The starting design is a 63-residue minibinder that lays two helices and an acidic N-terminal loop against a hemerythrin-like domain-containing protein from Fibularhizoctonia psychrophila.

Target sequence: MTAPPKVSSHQRLQVDIIHAHDMLKLGLDNILIHLQNPPLQDLHNFLGYCDTWAKLLDGHHDSEEIVMFPFLGQKMDMTPEIDAHKVIHGGLEQFIASIAVARENAAMFDAAKMTVIISALRDPLYKHLDEEIERLDPDNTKVFESKAVDEMTTALVKFAVSHDNPFLSIPFVLTHTPPNLKEAWPEVPWILKNIIAPYILHWRYRGYWKYSPYGY

Starting binder sequence: EDDDEMTEEEDEEFRKIVKKFVKFLRKFLKHHHGGSSEEAKLLLMLLDRIEEQFDKEYKKSQQ

Backbone model:
Amino acid sequence: MTAPPKVSSHQRLQVDIIHAHDMLKLGLDNILIHLQNPPLQDLHNFLGYCDTWAKLLDGHHDSEEIVMFPFLGQKMDMTPEIDAHKVIHGGLEQFIASIAVARENAAMFDAAKMTVIISALRDPLYKHLDEEIERLDPDNTKVFESKAVDEMTTALVKFAVSHDNPFLSIPFVLTHTPPNLKEAWPEVPWILKNIIAPYILHWRYRGYWKYSPYGY
Amino acid sequence: EDDDEMTEEEDEEFRKIVKKFVKFLRKFLKHHHGGSSEEAKLLLMLLDRIEEQFDKEYKKSQQ
């Protein structure tokens, strides 16, 4: 029995970011679908789901700005991606604020306003997410040594673990990962994926994940 | 009809169970691996975050 062929550190970085971006896009598209017929009888769970997506995107961009962009910026011009983050952050702040207003007072929930905000964000976000993947092509990142790429990737994971709420981020990621991908991604310990996440982390905010596209 | 929100009693029981599980798993990871494998290090960081998050939520509920 042979192990599957290993991908390079550079290819692994790109693939991991592709999967994270796909999950974030799926979350945004799923929010848009639900806003067309919002679950008014279960609004607090839907708003918690939306808030989780927004904060996960915000945290994903924070990790890139603090860990990945300074690393890549040593040899690559990351100014376009930094500028894109500023535009996206503005739209995301508006969305987070609309959620906060509705969470404090359900009568203030405004699906049309939320739809306008997140629809305006979608095209610049998806363009940015795709352009970032192109910049992460191994042909571009080969200027860095594999060991340096691995150390940066480890720092990204440590940043996420130290800054995210595990009762929100981990269930969201796992319930937005397609079933056919789950064995390969995310690369986390078996006990986390099969025991801790589905039976401890999921349970705390379990109503939120009713709006996720997948189970575990 | 399922109630997806925890009562105060359910929340307290959940906290007790999770804290016991975290304590046990932390001892197991340190005893059997010395906390040195990359998987063990990641899990120990996660257990610390779980406890930290519980402590934040408990302090908030006391106010």

Binder helix 1 sets F14, V18, F21 and L25 along a hydrophobic stretch of the target that includes I191, I196, I200 and W203. Helix 2, from L42 to E57, crosses the target from V157 past P166 and F167 to R204 and Y205. All structures and effects on binding described here are computed, and none is a laboratory measurement. Each variant is built on the best design so far, called the reference, and compared with it.

For the E5Q/M45Q variant, predicted affinity stays about level with the reference. In the binder's loop, Q5 keeps the glutamate's hydrogen bond to target H44 and also rests against that residue. On helix 2, Q45 covers target K158 and V161 as methionine does, adding a hydrogen bond to the K158 backbone. A neutral polar chain of similar length seems an adequate substitute, but the starting design remains the reference.

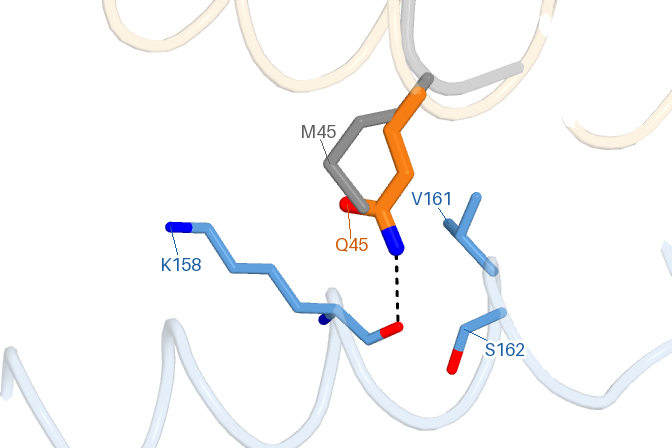
Binder M45Q, with the old side chain in gray, the new one in orange, and target K158, V161 and S162 in blue. Dashes in these pictures mark polar contacts in a single prediction; a bond that most other predictions lack is treated as absent in the text.

The L42Q/E57V variant is predicted to bind far less avidly than the reference. Before the change, binder L42 lies against target V157 and V161, while E57 forms a salt bridge with target R204 and a hydrogen bond with Y205. The variant cannot be placed reliably, so its contacts are unknown. Disturbing both ends of the helix 2 contact strip together may be too much, and the pair is dropped.

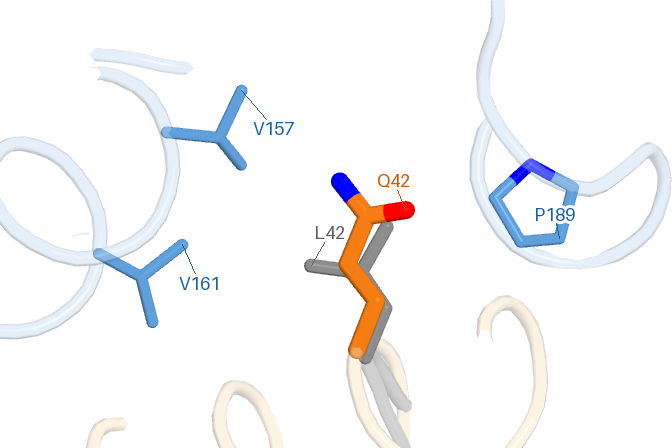
Binder L42Q beside target V157, V161 and P189.

Within the binder, the E5Y/R49Y change sharply decreases predicted affinity. In the reference, loop residue E5 hydrogen-bonds to target H44, and R49 on helix 2 lies over target S162 and P166 and bonds to the D164 backbone. No dependable binding arrangement emerges for the variant, which is set aside. A rigid ring plausibly cannot reproduce arginine's reach to the backbone, although E5Y may contribute.

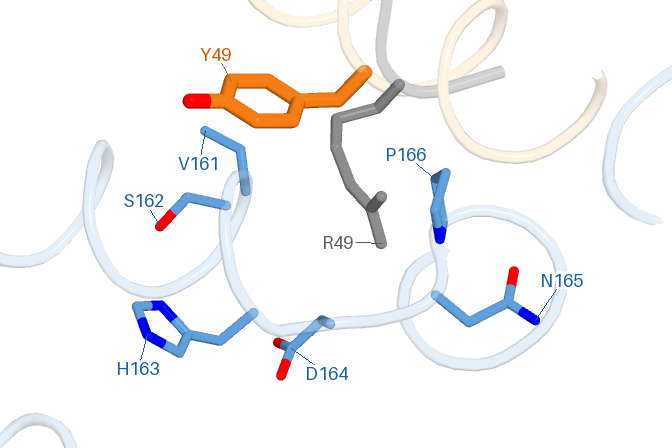
Binder R49Y with the target segment from V161 to P166.

E5K/L43E is flagged for a predicted loss of affinity. Binder K5 gives up the hydrogen bond to target H44 and only grazes R206, while neighboring binder D4 loses its salt bridge to target K210. On helix 2, position 43 shifts from target I191 to P189. Either a carboxylate on this nonpolar patch or a loosened loop could explain the loss, and neither mutation is kept.

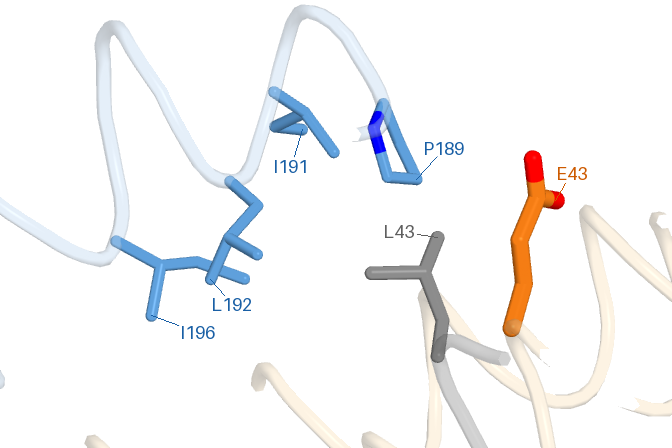
Binder L43E near target P189, I191 and L192.

The modelled interface of V18A/L43W is about as good as that of the reference, which stays in place. On helix 1, the smaller A18 still reaches target I200. Binder W43 trades the leucine's contact with target I191 for P189 and L192, suggesting room for a large nonpolar group. The salt bridge from binder D4 to target K210 disappears here too, so it appears dispensable.

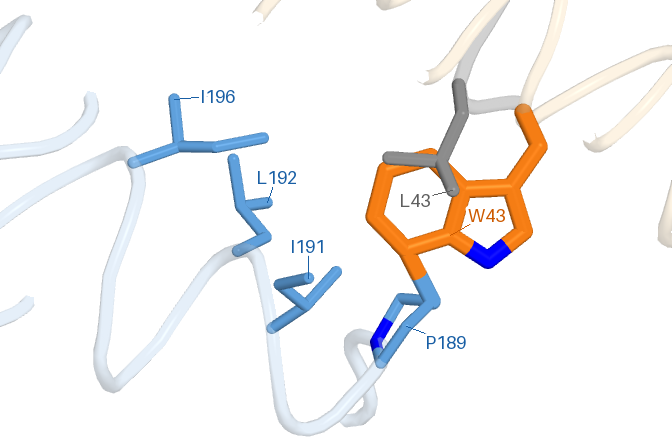
Binder L43W near target P189, I191 and L192.

The computed read on D3N/F54K is a gain in affinity. Loop residue N3 has no lasting contact, whereas D3 makes a backbone hydrogen bond with target R206. On helix 2, K54 leans on target F167 as the phenylalanine does, presumably through its methylene chain, leaving the charged tip free to meet water. Elsewhere, binder L25 gains target I196, L46 gains V161, and R49 bonds to the S162 backbone, while binder V18 loosens from target I200 and E57 loses its R204 salt bridge. Neither mutation can be credited alone, and both enter the new reference.

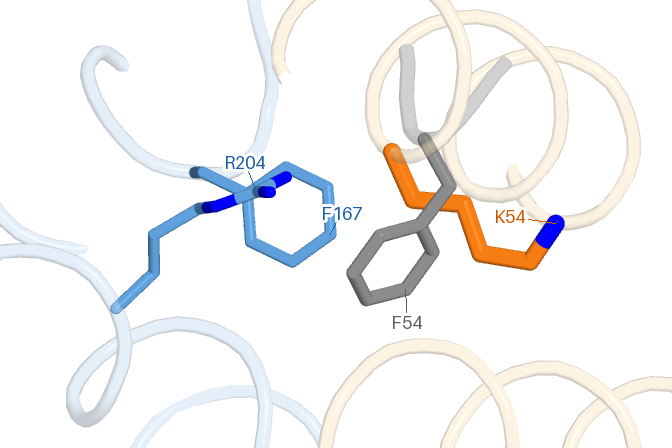
Binder F54K with target F167 and R204.

For the R49Q/Q53Y variant, predicted affinity falls relative to the reference. Binder R49 now hydrogen-bonds to the backbone of target S162, H163 and D164, and the shorter Q49 merely rests on V161 and S162. One helical turn along, Y53 keeps target N165 and F167 and adds a hydrogen bond to N165, but leaves P166. The missing backbone bonds are the likelier cause, and the pair is discarded.

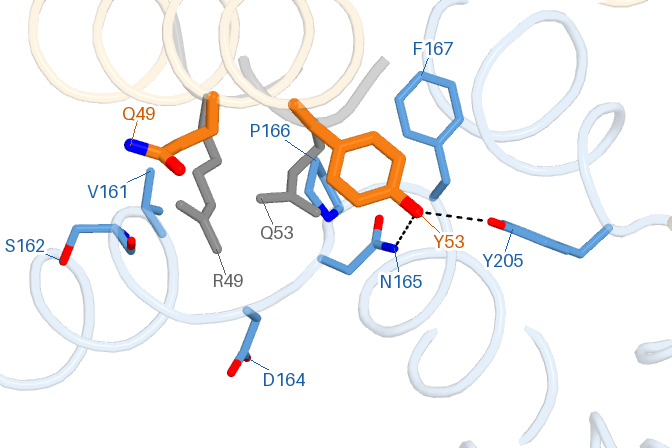
Binder R49Q/Q53Y facing target V161, S162, D164, N165, P166 and F167.

The E39L/L42G variant is expected to bind less avidly than the reference. Early in helix 2, position 39 touches target P189 as either glutamate or leucine. Glycine at 42, however, gives up the leucine's contact with target V157. Lost hydrophobic packing and glycine's tendency to weaken helices could both matter, and the reference is unchanged.

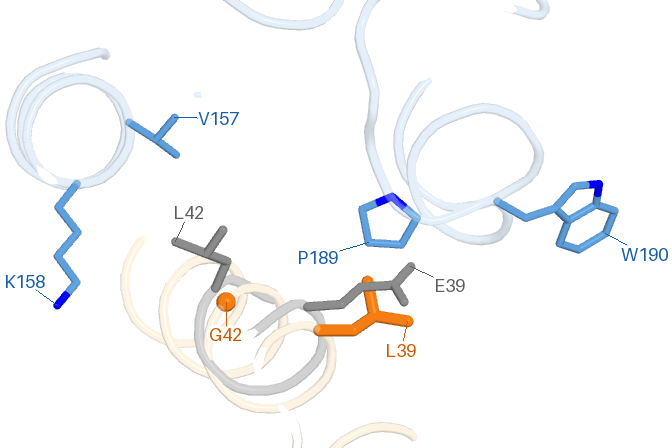
Binder E39L/L42G with target V157, K158, P189 and W190.

The binder's R15L/R49K change decreases its modelled affinity and is not adopted. On helix 1, R15 only brushes target R204, and L15 finds no stable partner. Binder K49 stays against target S162 and P166 but keeps only the backbone bond to S162. Positive charge alone therefore seems insufficient here, probably because arginine's broad guanidinium group can span carbonyls that lysine's single amine cannot.

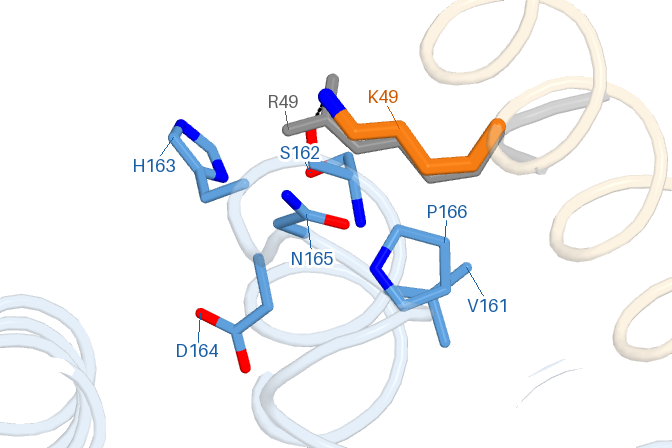
Binder R49K with the target segment from V161 to P166.

E39V/M45R draws a flag for lower predicted affinity. Binder V39 preserves the contact with target P189, but R45 holds only target V161, where methionine also covers K158. Repulsion between the new arginine and that lysine is a reasonable guess, though binder E5 and R49 also lose their bonds to target H44 and H163, respectively. Neither mutation carries forward.

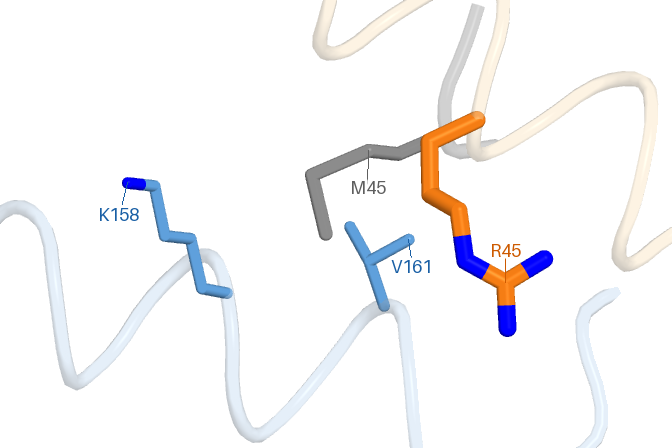
Binder M45R next to target K158 and V161.

For Q53R/Y58H, the predicted interface is roughly equal to that of the reference. Binder R53 lies across target N165, P166 and F167 just as glutamine does, so a long flexible chain seems to serve with or without a positive charge. Farther along helix 2, position 58 hardly reaches target R204 with either ring. The reference stands.

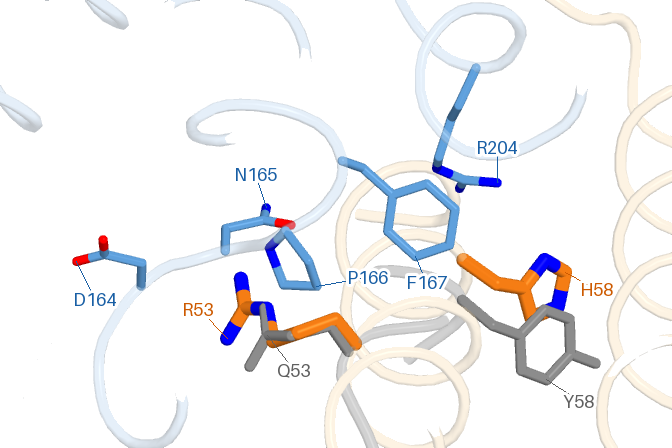
Binder Q53R/Y58H with target N165, P166, F167 and R204.

The read on Q53K/E57F is no real difference in predicted affinity. Binder K53 retains the glutamine's contacts with target N165, P166 and F167. Binder F57 exchanges hydrogen bonds to target N165 and Y205 for packing against R204 and Y205. The ring's contact surface may offset the lost polar bonds, and the pair is not taken up.

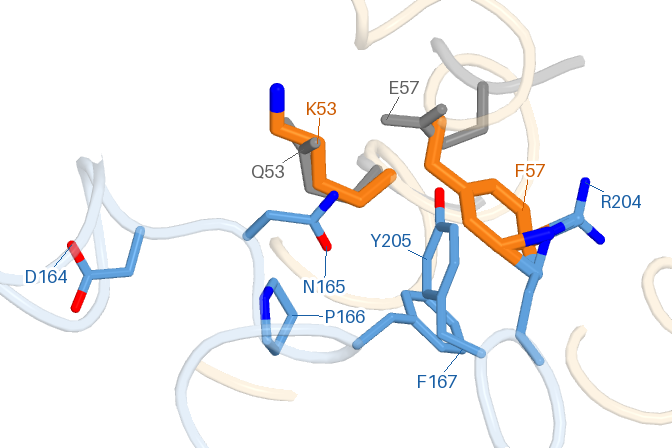
Binder Q53K/E57F facing target N165, P166, F167, R204 and Y205.

For the E1S/E57D variant, predicted affinity rises above the reference. At the binder's N-terminus, E1 has no settled contact, whereas S1 sits against target D42, perhaps because the like-charge repulsion is gone. The shorter D57 keeps the hydrogen bonds to target N165 and Y205 and also nestles against Y205. Binder D4 gains a bond to target N45, F21 reaches I195, and R49 swaps its H163 backbone bond for one to V161 while leaving P166. The two mutations' effects cannot be separated, and both join the reference.

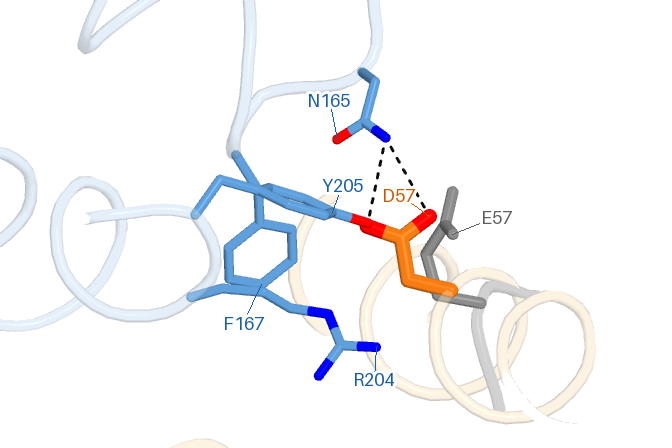
Binder E57D among target N165, F167, R204 and Y205.

The D2A/D4E variant is predicted to bind about as well as the reference. In the binder's loop, A2 sheds only a glancing contact with target K210. Binder E4 keeps the hydrogen bond to target N45, but leaves R206 and G207 and approaches the like-charged D42. The loop may be flexible enough to absorb these shifts, and the reference is retained.

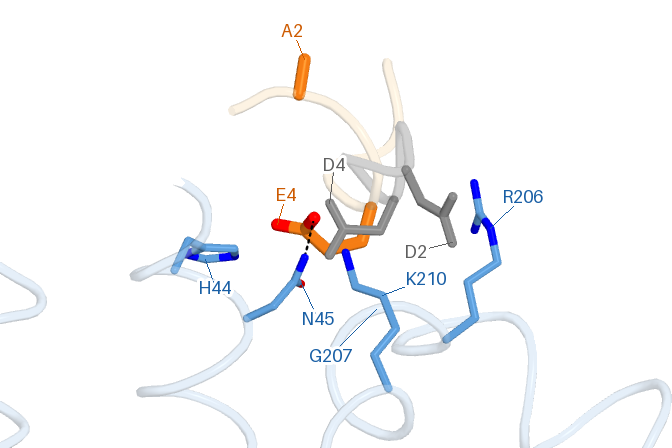
Binder D2A/D4E near target N45, R206, G207 and K210.

Within the binder, V18I/K54Y decreases computed affinity. On helix 1, V18 only skims target I200, while I18 meets F167. Binder Y54 keeps the lysine's contact with target F167 and adds R204. Meanwhile, binder F14 shifts from target F167 to I200, M6 loses R204, and S1 loses D42. The bulkier side chains may be displacing useful neighbors, and they are not kept.

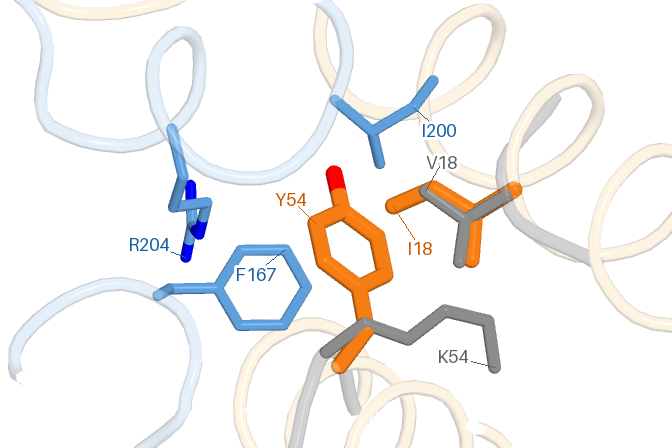
Binder V18I/K54Y around target F167, I200 and R204.

The best design overall carries E1S/D3N/F54K/E57D. It is predicted to bind far better than the starting design, and its interface is modelled with confidence.

Final binder sequence: SDNDEMTEEEDEEFRKIVKKFVKFLRKFLKHHHGGSSEEAKLLLMLLDRIEEQKDKDYKKSQQ

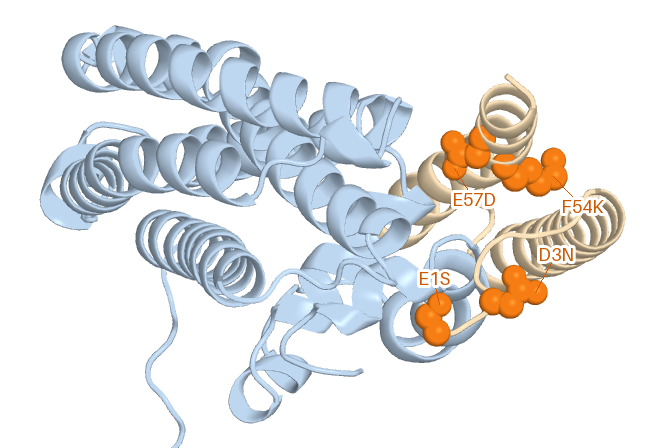
The final complex, with the target in pale blue, the binder in pale orange, and the E1S/D3N/F54K/E57D side chains as orange spheres.

Against this target, the predictions favor a hydrophobic center bordered by hydrogen bonds. Binder F14, F21, L25, L46 and I50 cover the target's nonpolar surface around F167, I170 and I191 to W203, and binder D11 pairs with target R204. None of these is mutated, so their importance is inferred from contacts alone.

Since every variant combines two mutations, the other preferences are also inferences. Helix 2 does best with leucine at 42 against target V157, an uncharged chain at 45 beside target K158, and arginine at 49 to bond with the target backbone from V161 to D164. Farther along, the predictions favor lysine over an aromatic ring at 54, against target F167, and aspartate at 57 for target N165 and Y205. Binder position 53 accepts glutamine, arginine or lysine, and 43 accepts leucine or tryptophan. The loop tolerates several substitutions, with neutral residues at 1 and 3 in the best design. The changes to avoid in the binder are replacing R49, putting glycine or glutamine at 42, placing an acid at 43 or arginine at 45, and adding bulk at 18 and 54 together.